Side-chain changes in a nanobody against an outer membrane lipoprotein-sorting protein

The starting design was a nanobody (VHH) modelled against a bacterial outer membrane lipoprotein-sorting protein. All structures and effects on binding described here were computed, and none has been checked by experiment.

Target sequence: MGASNEFIEEYNSVRLNDEKKEGRACYKLELTRKPESSAGYSRLVVWVDKEYLVPLMIDYYHDDDPELWEKQLILSEIQLIDGIYTPMKVVMYNKLDATHTSMEITDITYEVDLPDDLFTEMGMQK

Starting nanobody: QVQLVESGGGSVQPGESLRLSCQASGRNIRLFDMAWYRQAPGKQRELVARIAFDGDTKYGDSAWGRFTISRDNTRNTVYLQMTSLNVEDTAVYYCNGENPIVIRRGSLASYWGRGTQVTVSS

Folding the sequences together gives this model.
């Protein structure tokens, strides 16, 4: 039972095969909601830029249906602010009603903690 | 670093209304998906209402038609207006914030308040 402003790990993560997005090499992660979690999306697919270690794209799947693509977030205009790569523009597309919301980030510090197994044996498939 | 503090809970009679508030601090909630959940004794926590940073709202089955979630980003506050309360609405109500663009330890960053008790009894 999470209480009093504690961070709660609501998802299990798995590394998928790497992909390019917009000409940039990306880690690809699948986040699956834990069985007892009440988080608002059942599944996410995240593309993390390998150089900057920030997401470039996130797909969100419906709370009740992990196969129903509900929203897509696009992050862009990455700038180095106080030593941290920060996407300065965020656009969320709602796939169910074909709408979108665009926002500028002016004061948020963005970072990604990658799953531990991303770095074990440095991707040792051999 | 987001702190969420709920208020507005209390004891009321069936048919009455309450308005819950969730004050956020530490960071503004403009890019957060915000939600109210509730948990009655012996039951699992269930979604009451969610309002995404893009304004999209969703309601749990128990709240549909009776409760309204809203947000005021300038006051860094989320509200739950509850009407036509009945005994089955008795629970601790929790404010939740989830940042859809920050991933920590392979998960989205999620924050919870301590909860506010709502008791409906005759």
């Amino acid at each position: 039972m999470g209480a009093s402003n504690e961070f709660i790990e609501e998802y299990n993560s798995v590394r998928l095969n790497d992909e390019k997005k917009e000409g940039r090499a990306c880690y690809k992660l699948e986040l699956t909601r834990k069985p007892e979690s009440s988080a608002g999306y059942s599944r996410l697919v995240v593309w993390v830029d390998k150089e900057y270690l920030v997401p470039l794209m996130i797909d969100y799947y419906h709370d009740d249906d992990p196969e129903l693509w509900e929203k897509q977030l696009i992050l862009s205009e990455i700038q180095l602010i106080d030593g941290i790569y920060t996407p300065m523009k965020v656009v969320m597309y709602n796939k169910l009603d074909a709408t979108h919301t665009s926002m500028e980030i002016t004061d948020i510090t963005y970072e990604v903690d990658l799953p531990d197994d991303l770095f074990t044996e440095m991707g040792m498939q051999k | 670093q987001v702190q969420l503090v709920e208020s507005g809970g209390g004891s009321v009679q069936p048919g009455e209304s309450l308005r819950l508030s969730c004050q956020a601090s530490g960071r503004n909630i403009r890019l957060f998906d915000m939600a109210w959940y509730r948990q009655a004794p012996g039951k699992q926590r269930e979604l009451v209402a969610r309002i995404a940073f893009d304004g999209d709202t969703k309601y749990g089955d128990s709240a549909w038609g009776r409760f309204t979630i809203s947000r005021d980003n300038t006051r860094n506050t989320v509200y739950l207006q509850m009407t036509s309360l009945n005994v089955e609405d008795t629970a601790v109500y929790y404010c939740n914030g989830e940042n859809p663009i920050v991933i920590r330890r392979g998960s989205l960053a999620s924050y919870w308040g301590r909860g506010t008790q709502v008791t409906v009894s005759s």

Numbering is sequential along each chain and follows no antibody scheme. The nanobody's CDR3 laid I101, I103 and L108 on a largely hydrophobic surface that included the target's Y11, L44, V46, L73 and L75. In CDR1, L31 rested on target M103, I105 and I108. CDR2 set F53 against target M92 and M103, while its D54, D56 and K58 formed salt bridges with target K71 and E70. Each candidate was built on the baseline, meaning the best design up to that point.

1. The first candidate carried I101L in CDR3. The isoleucine had touched target L73, L75 and Y110, with a backbone hydrogen bond to Y110. The change was predicted to be harmless but no gain, so it was not kept. Leucine retained target L75 and Y110, reached P55 and I108, and made a backbone hydrogen bond with E111. One set of hydrophobic contacts apparently replaced a comparable one.

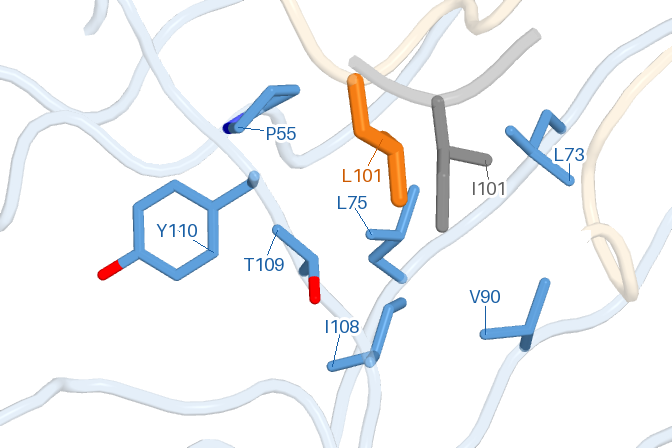
I101L near target L73, L75 and Y110, with the old side chain in gray, the new one in orange and target residues in blue. Dashes in these pictures mark polar contacts in a single prediction; the discussion ignores those that don't recur across predictions.

2. F53L replaced the CDR2 ring that lay against target M92 and M103. It was predicted to improve binding and became the baseline. Leucine touched the same two methionines, so the contacts alone did not explain the gain. A smaller aliphatic side chain may simply have fitted between them more easily.

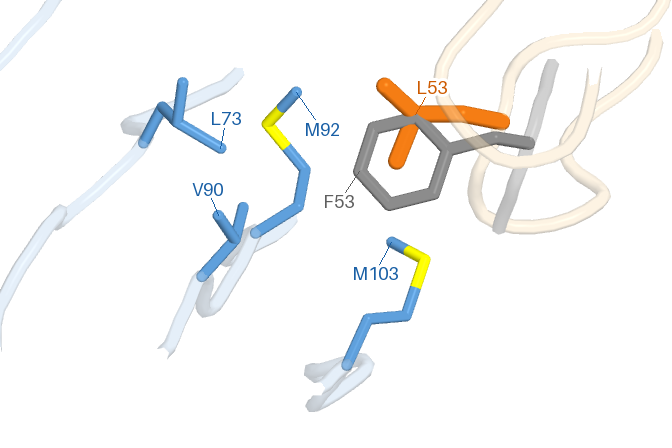
F53L beside target L73, V90, M92 and M103.

3. R27K, P100R and R105N came together. R27 had grazed target I108 and T109, P100 had rested on target Y60 and hydrogen-bonded to it through the backbone, and R105 had touched target E9 and E121. The trio was predicted to be very harmful and was dropped. No reliable binding arrangement emerged. A charge at position 100 may have suited its hydrophobic surroundings poorly, but that change was never tried alone.

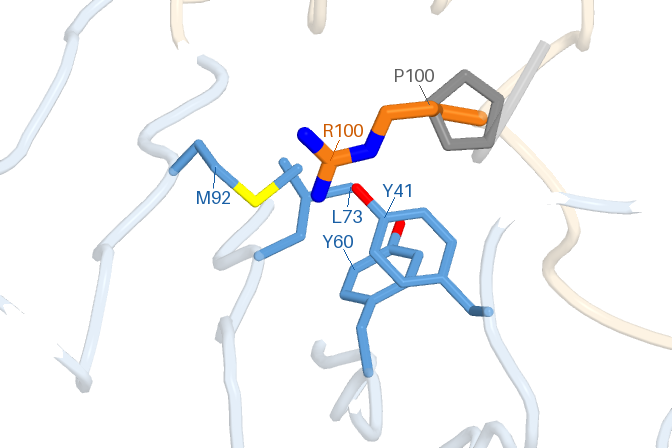
P100R laid onto the earlier design's pose, with target Y41, Y60, L73 and M92.

4. The next candidate combined L31Y, S107N and S110G. The nanobody's L31 had sat on target M103, I105 and I108. S107 had hydrogen-bonded to the target backbone at E10 and Y11, and S110 to target I8 and E10. Predicted binding was severely impaired, and the baseline stood. The nanobody could not be placed with confidence. Crowding by tyrosine and a loosened CDR3 were both plausible causes.

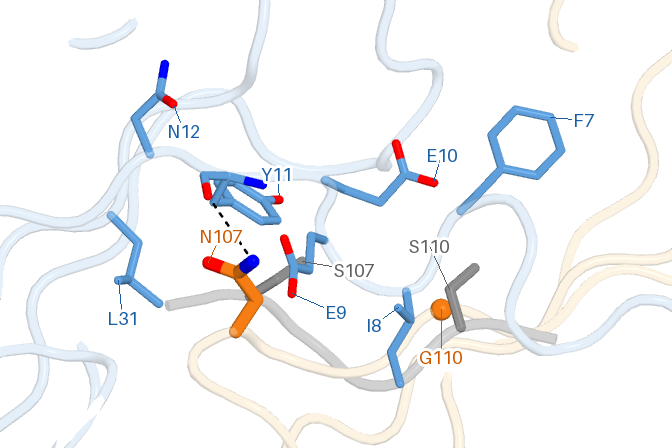
S107N and S110G alongside target I8, E9, E10 and Y11.

5. R50P altered a CDR2 arginine that had hydrogen-bonded to the backbone of target S38, touched G40 and formed a salt bridge with D63. The change was predicted to be harmful and was not kept. Proline found no steady partner, the nanobody shifted, and its hydrogen bonds to target Y41 and Y60 disappeared. Proline probably offered nothing in place of arginine's contacts, and may also have strained the backbone.

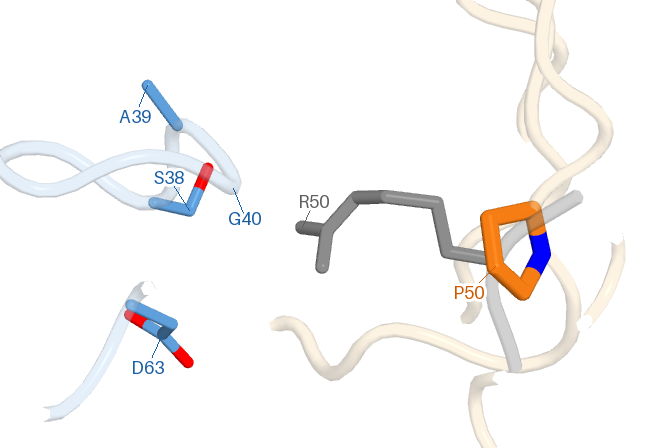
R50P with target S38, A39, G40 and D63.

6. G106T added a side chain where CDR3 had only brushed target Y11, N12, S13 and L31. This single change was predicted to impair binding greatly, so glycine stayed. There was no dependable model of the complex to inspect. The loop may have needed glycine's backbone freedom, or lacked room for a branched residue.

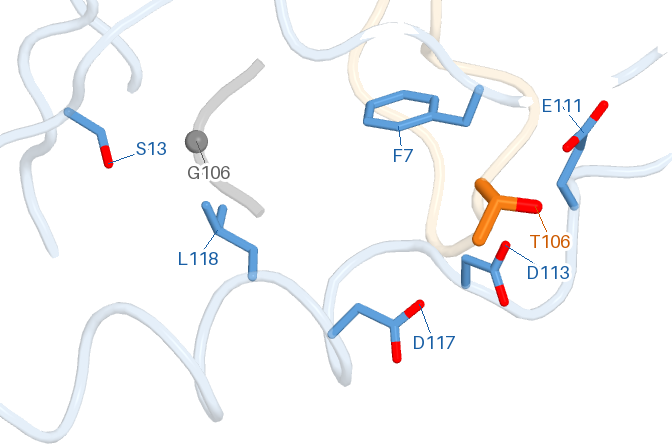
G106T superimposed on the earlier design's pose, with target F7, S13, D113 and L118.

7. S107G removed the serine that had touched target E9 and hydrogen-bonded to the backbone of E10 and Y11. It came out as harmless in the prediction, and the baseline was unchanged. Glycine only skimmed target Y11 and L31. The nanobody shifted, losing hydrogen bonds to target Y41 and Y60 while its framework R45 gained a salt bridge with target E10. The serine's bonds therefore seemed replaceable.

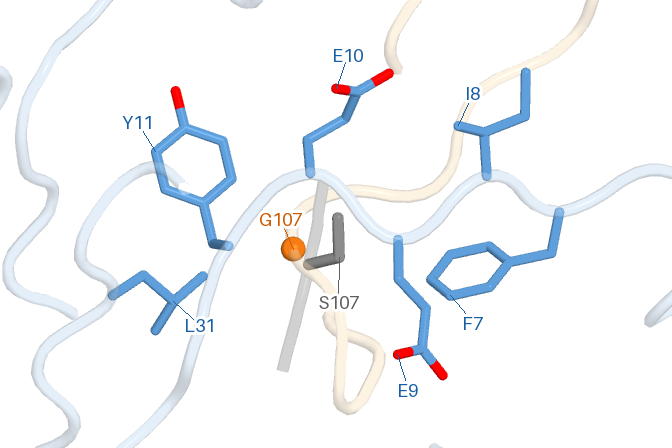
S107G near target E9, E10, Y11 and L31.

8. D54Q was paired with R104W. D54 had formed a salt bridge with target K71 and touched M92 and T101, while R104 had lain on target F7 and paired with D113 and D117. The combination was predicted to be strongly harmful and was discarded. It gave no trustworthy pose. Removing charge pairs at two separate sites was a likely cause, though neither change could be singled out.

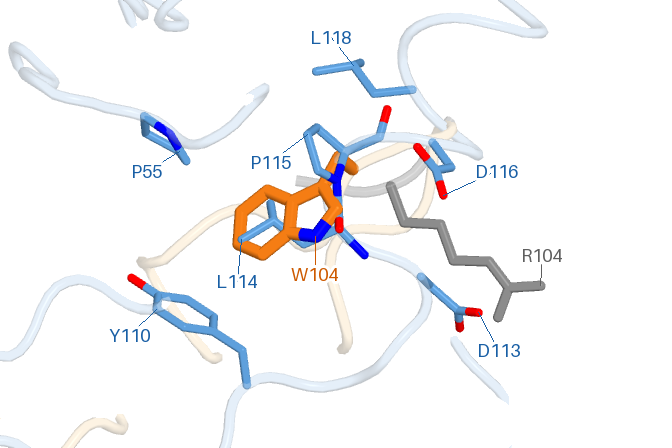
R104W laid onto the earlier design's pose, with target P55, Y110, D113 and L118.

9. D56Y replaced a CDR2 aspartate that had formed a salt bridge with target K71 while sitting near the like-charged E70. The change was predicted to impair binding, and aspartate was retained. Tyrosine made only glancing contact with target N94 and D97, and the nanobody's P100 lost its hydrogen bond to target Y60. The attraction to K71 seemed to have outweighed any repulsion from E70.

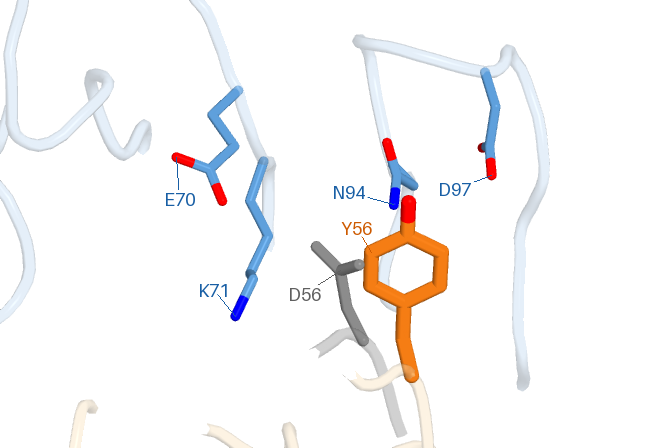
D56Y with target E70, K71, N94 and D97.

10. L53V and D54Y changed neighbours in CDR2. L53 had touched target M92 and M103, and D54 had paired with target K71 while resting on M92 and T101. A large loss of binding was predicted, so neither was kept. The model settled on no convincing placement. As in candidate 8, the salt bridge from D54 was removed, although valine's shorter reach could also have mattered.

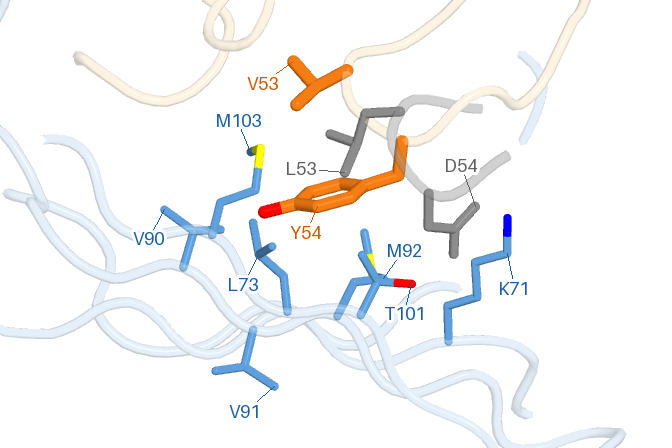
D54Y and L53V beside target K71, M92, T101 and M103.

11. R50F returned to the arginine that had engaged target S38, G40 and D63. This change was predicted to be helpful and joined the baseline. Phenylalanine settled against target Y41, and the nanobody shifted so that its R27, L31 and R45 met target Y110, V90 and E10, respectively. The hydrogen bonds to target Y41 and Y60 were lost, just as with proline, which suggested that the aromatic contact helped separate the two outcomes.

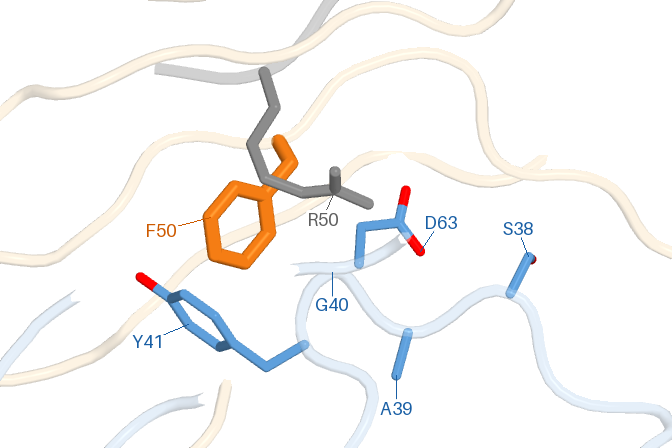
R50F with target S38, G40, Y41 and D63.

12. N28Y and P100Q were made together. N28 in CDR1 had scarcely reached target D107, and P100 by now lay against target L73. The pair was predicted to improve binding and was carried forward. Y28 rested on target I108 and T109, while Q100 both touched target Y60 and hydrogen-bonded to it. Either could have helped, with glutamine's neutral amide a natural partner for a tyrosine hydroxyl.

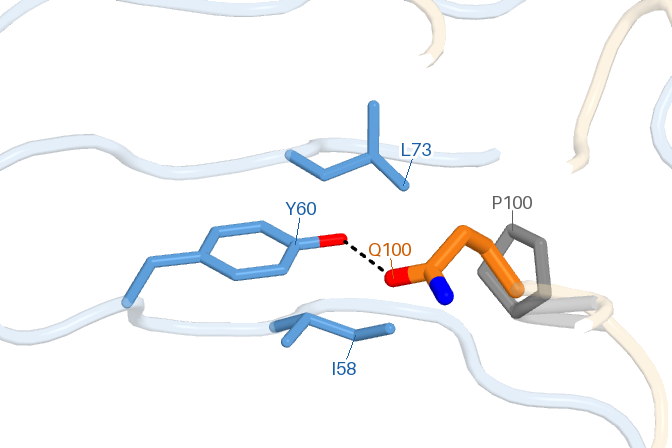
P100Q near target I58, Y60 and L73.

13. This candidate combined the reversal Y28N with R30V and I101A. Y28 had touched target I108 and T109, R30 target I105, and I101 target P87. Together the changes were predicted to be helpful, giving a new baseline. N28 still met target I108, A101 kept P87, and V30 only grazed M103 and I105. Elsewhere, the nanobody's L47 and K58 gained contacts with target S38 and G40. Smaller side chains may have let it seat better, but no single change could be credited.

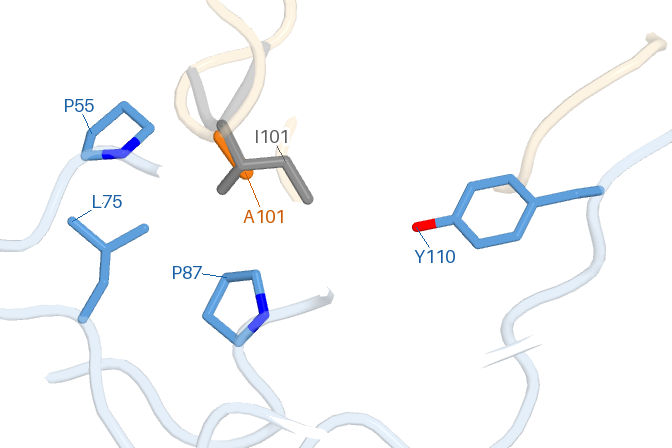
I101A among target P55, L75, P87 and Y110.

14. S107Y enlarged a serine that by this stage only brushed target L31. Predicted binding was essentially unchanged, and serine stayed. Tyrosine reached target E9, N12 and S13, and the nanobody's I103 picked up target F119. Since glycine had also been harmless, this position seemed to contribute little through its side chain.

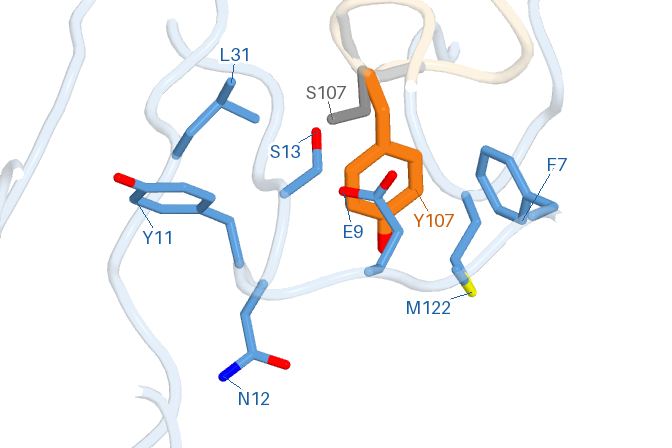
S107Y alongside target E9, N12, S13 and L31.

15. I103P changed the CDR3 isoleucine nestled among target L29, V48, P55 and L118. It was predicted to be severely harmful and was rejected. No bound arrangement could be assigned reliably. Proline probably both withdrew a hydrophobic anchor and constrained the loop's backbone.

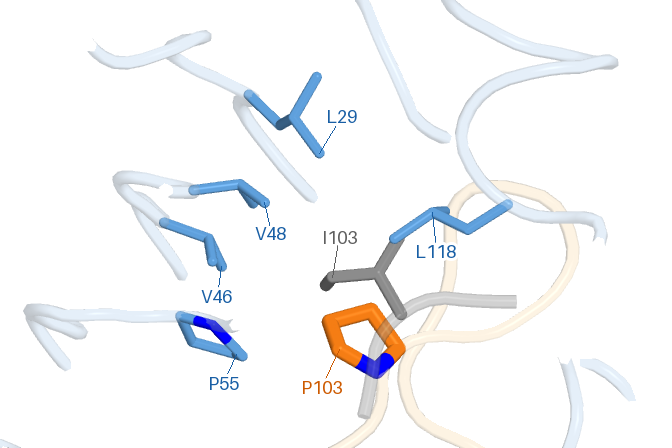
I103P among target L29, V46, V48, P55 and L118.

The best design overall was candidate 13, which differed from the start by R30V, R50F, F53L, P100Q and I101A. It was predicted to bind far better than the starting nanobody, and its interface was modelled with confidence.

Final nanobody: QVQLVESGGGSVQPGESLRLSCQASGRNIVLFDMAWYRQAPGKQRELVAFIALDGDTKYGDSAWGRFTISRDNTRNTVYLQMTSLNVEDTAVYYCNGENQAVIRRGSLASYWGRGTQVTVSS

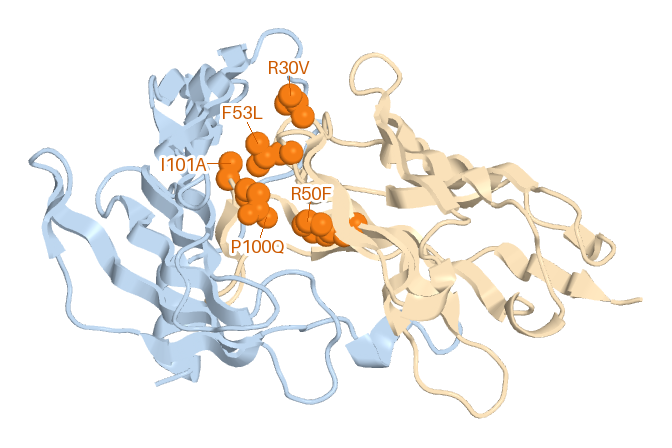
The whole final complex, with the target in pale blue, the nanobody in pale orange and the side chains that differ from the start as orange spheres.

Against this target, the predictions favored aliphatic side chains on the hydrophobic strands and nearby loops. The nanobody's I103 sat among target L29, V48, P55 and L118, its L53 on target L73 and M92, and its L31 on target P87 and I105. They also favored an aromatic ring at position 50 against target Y41, and complementary charges in CDR2, with D54 and D56 facing target K71 and K58 facing target E70. Glutamine at 100, bonded to target Y60, and smaller residues at 30 and 101 were favored only as parts of combined changes. Position 107 tolerated both glycine and tyrosine.

The predictions argued against proline at 50 or 103, threonine in place of G106, and tyrosine in place of D56. Combinations that removed D54, put arginine at 100 or put tyrosine at 31 also fared badly, although the blame could not be assigned to those changes alone.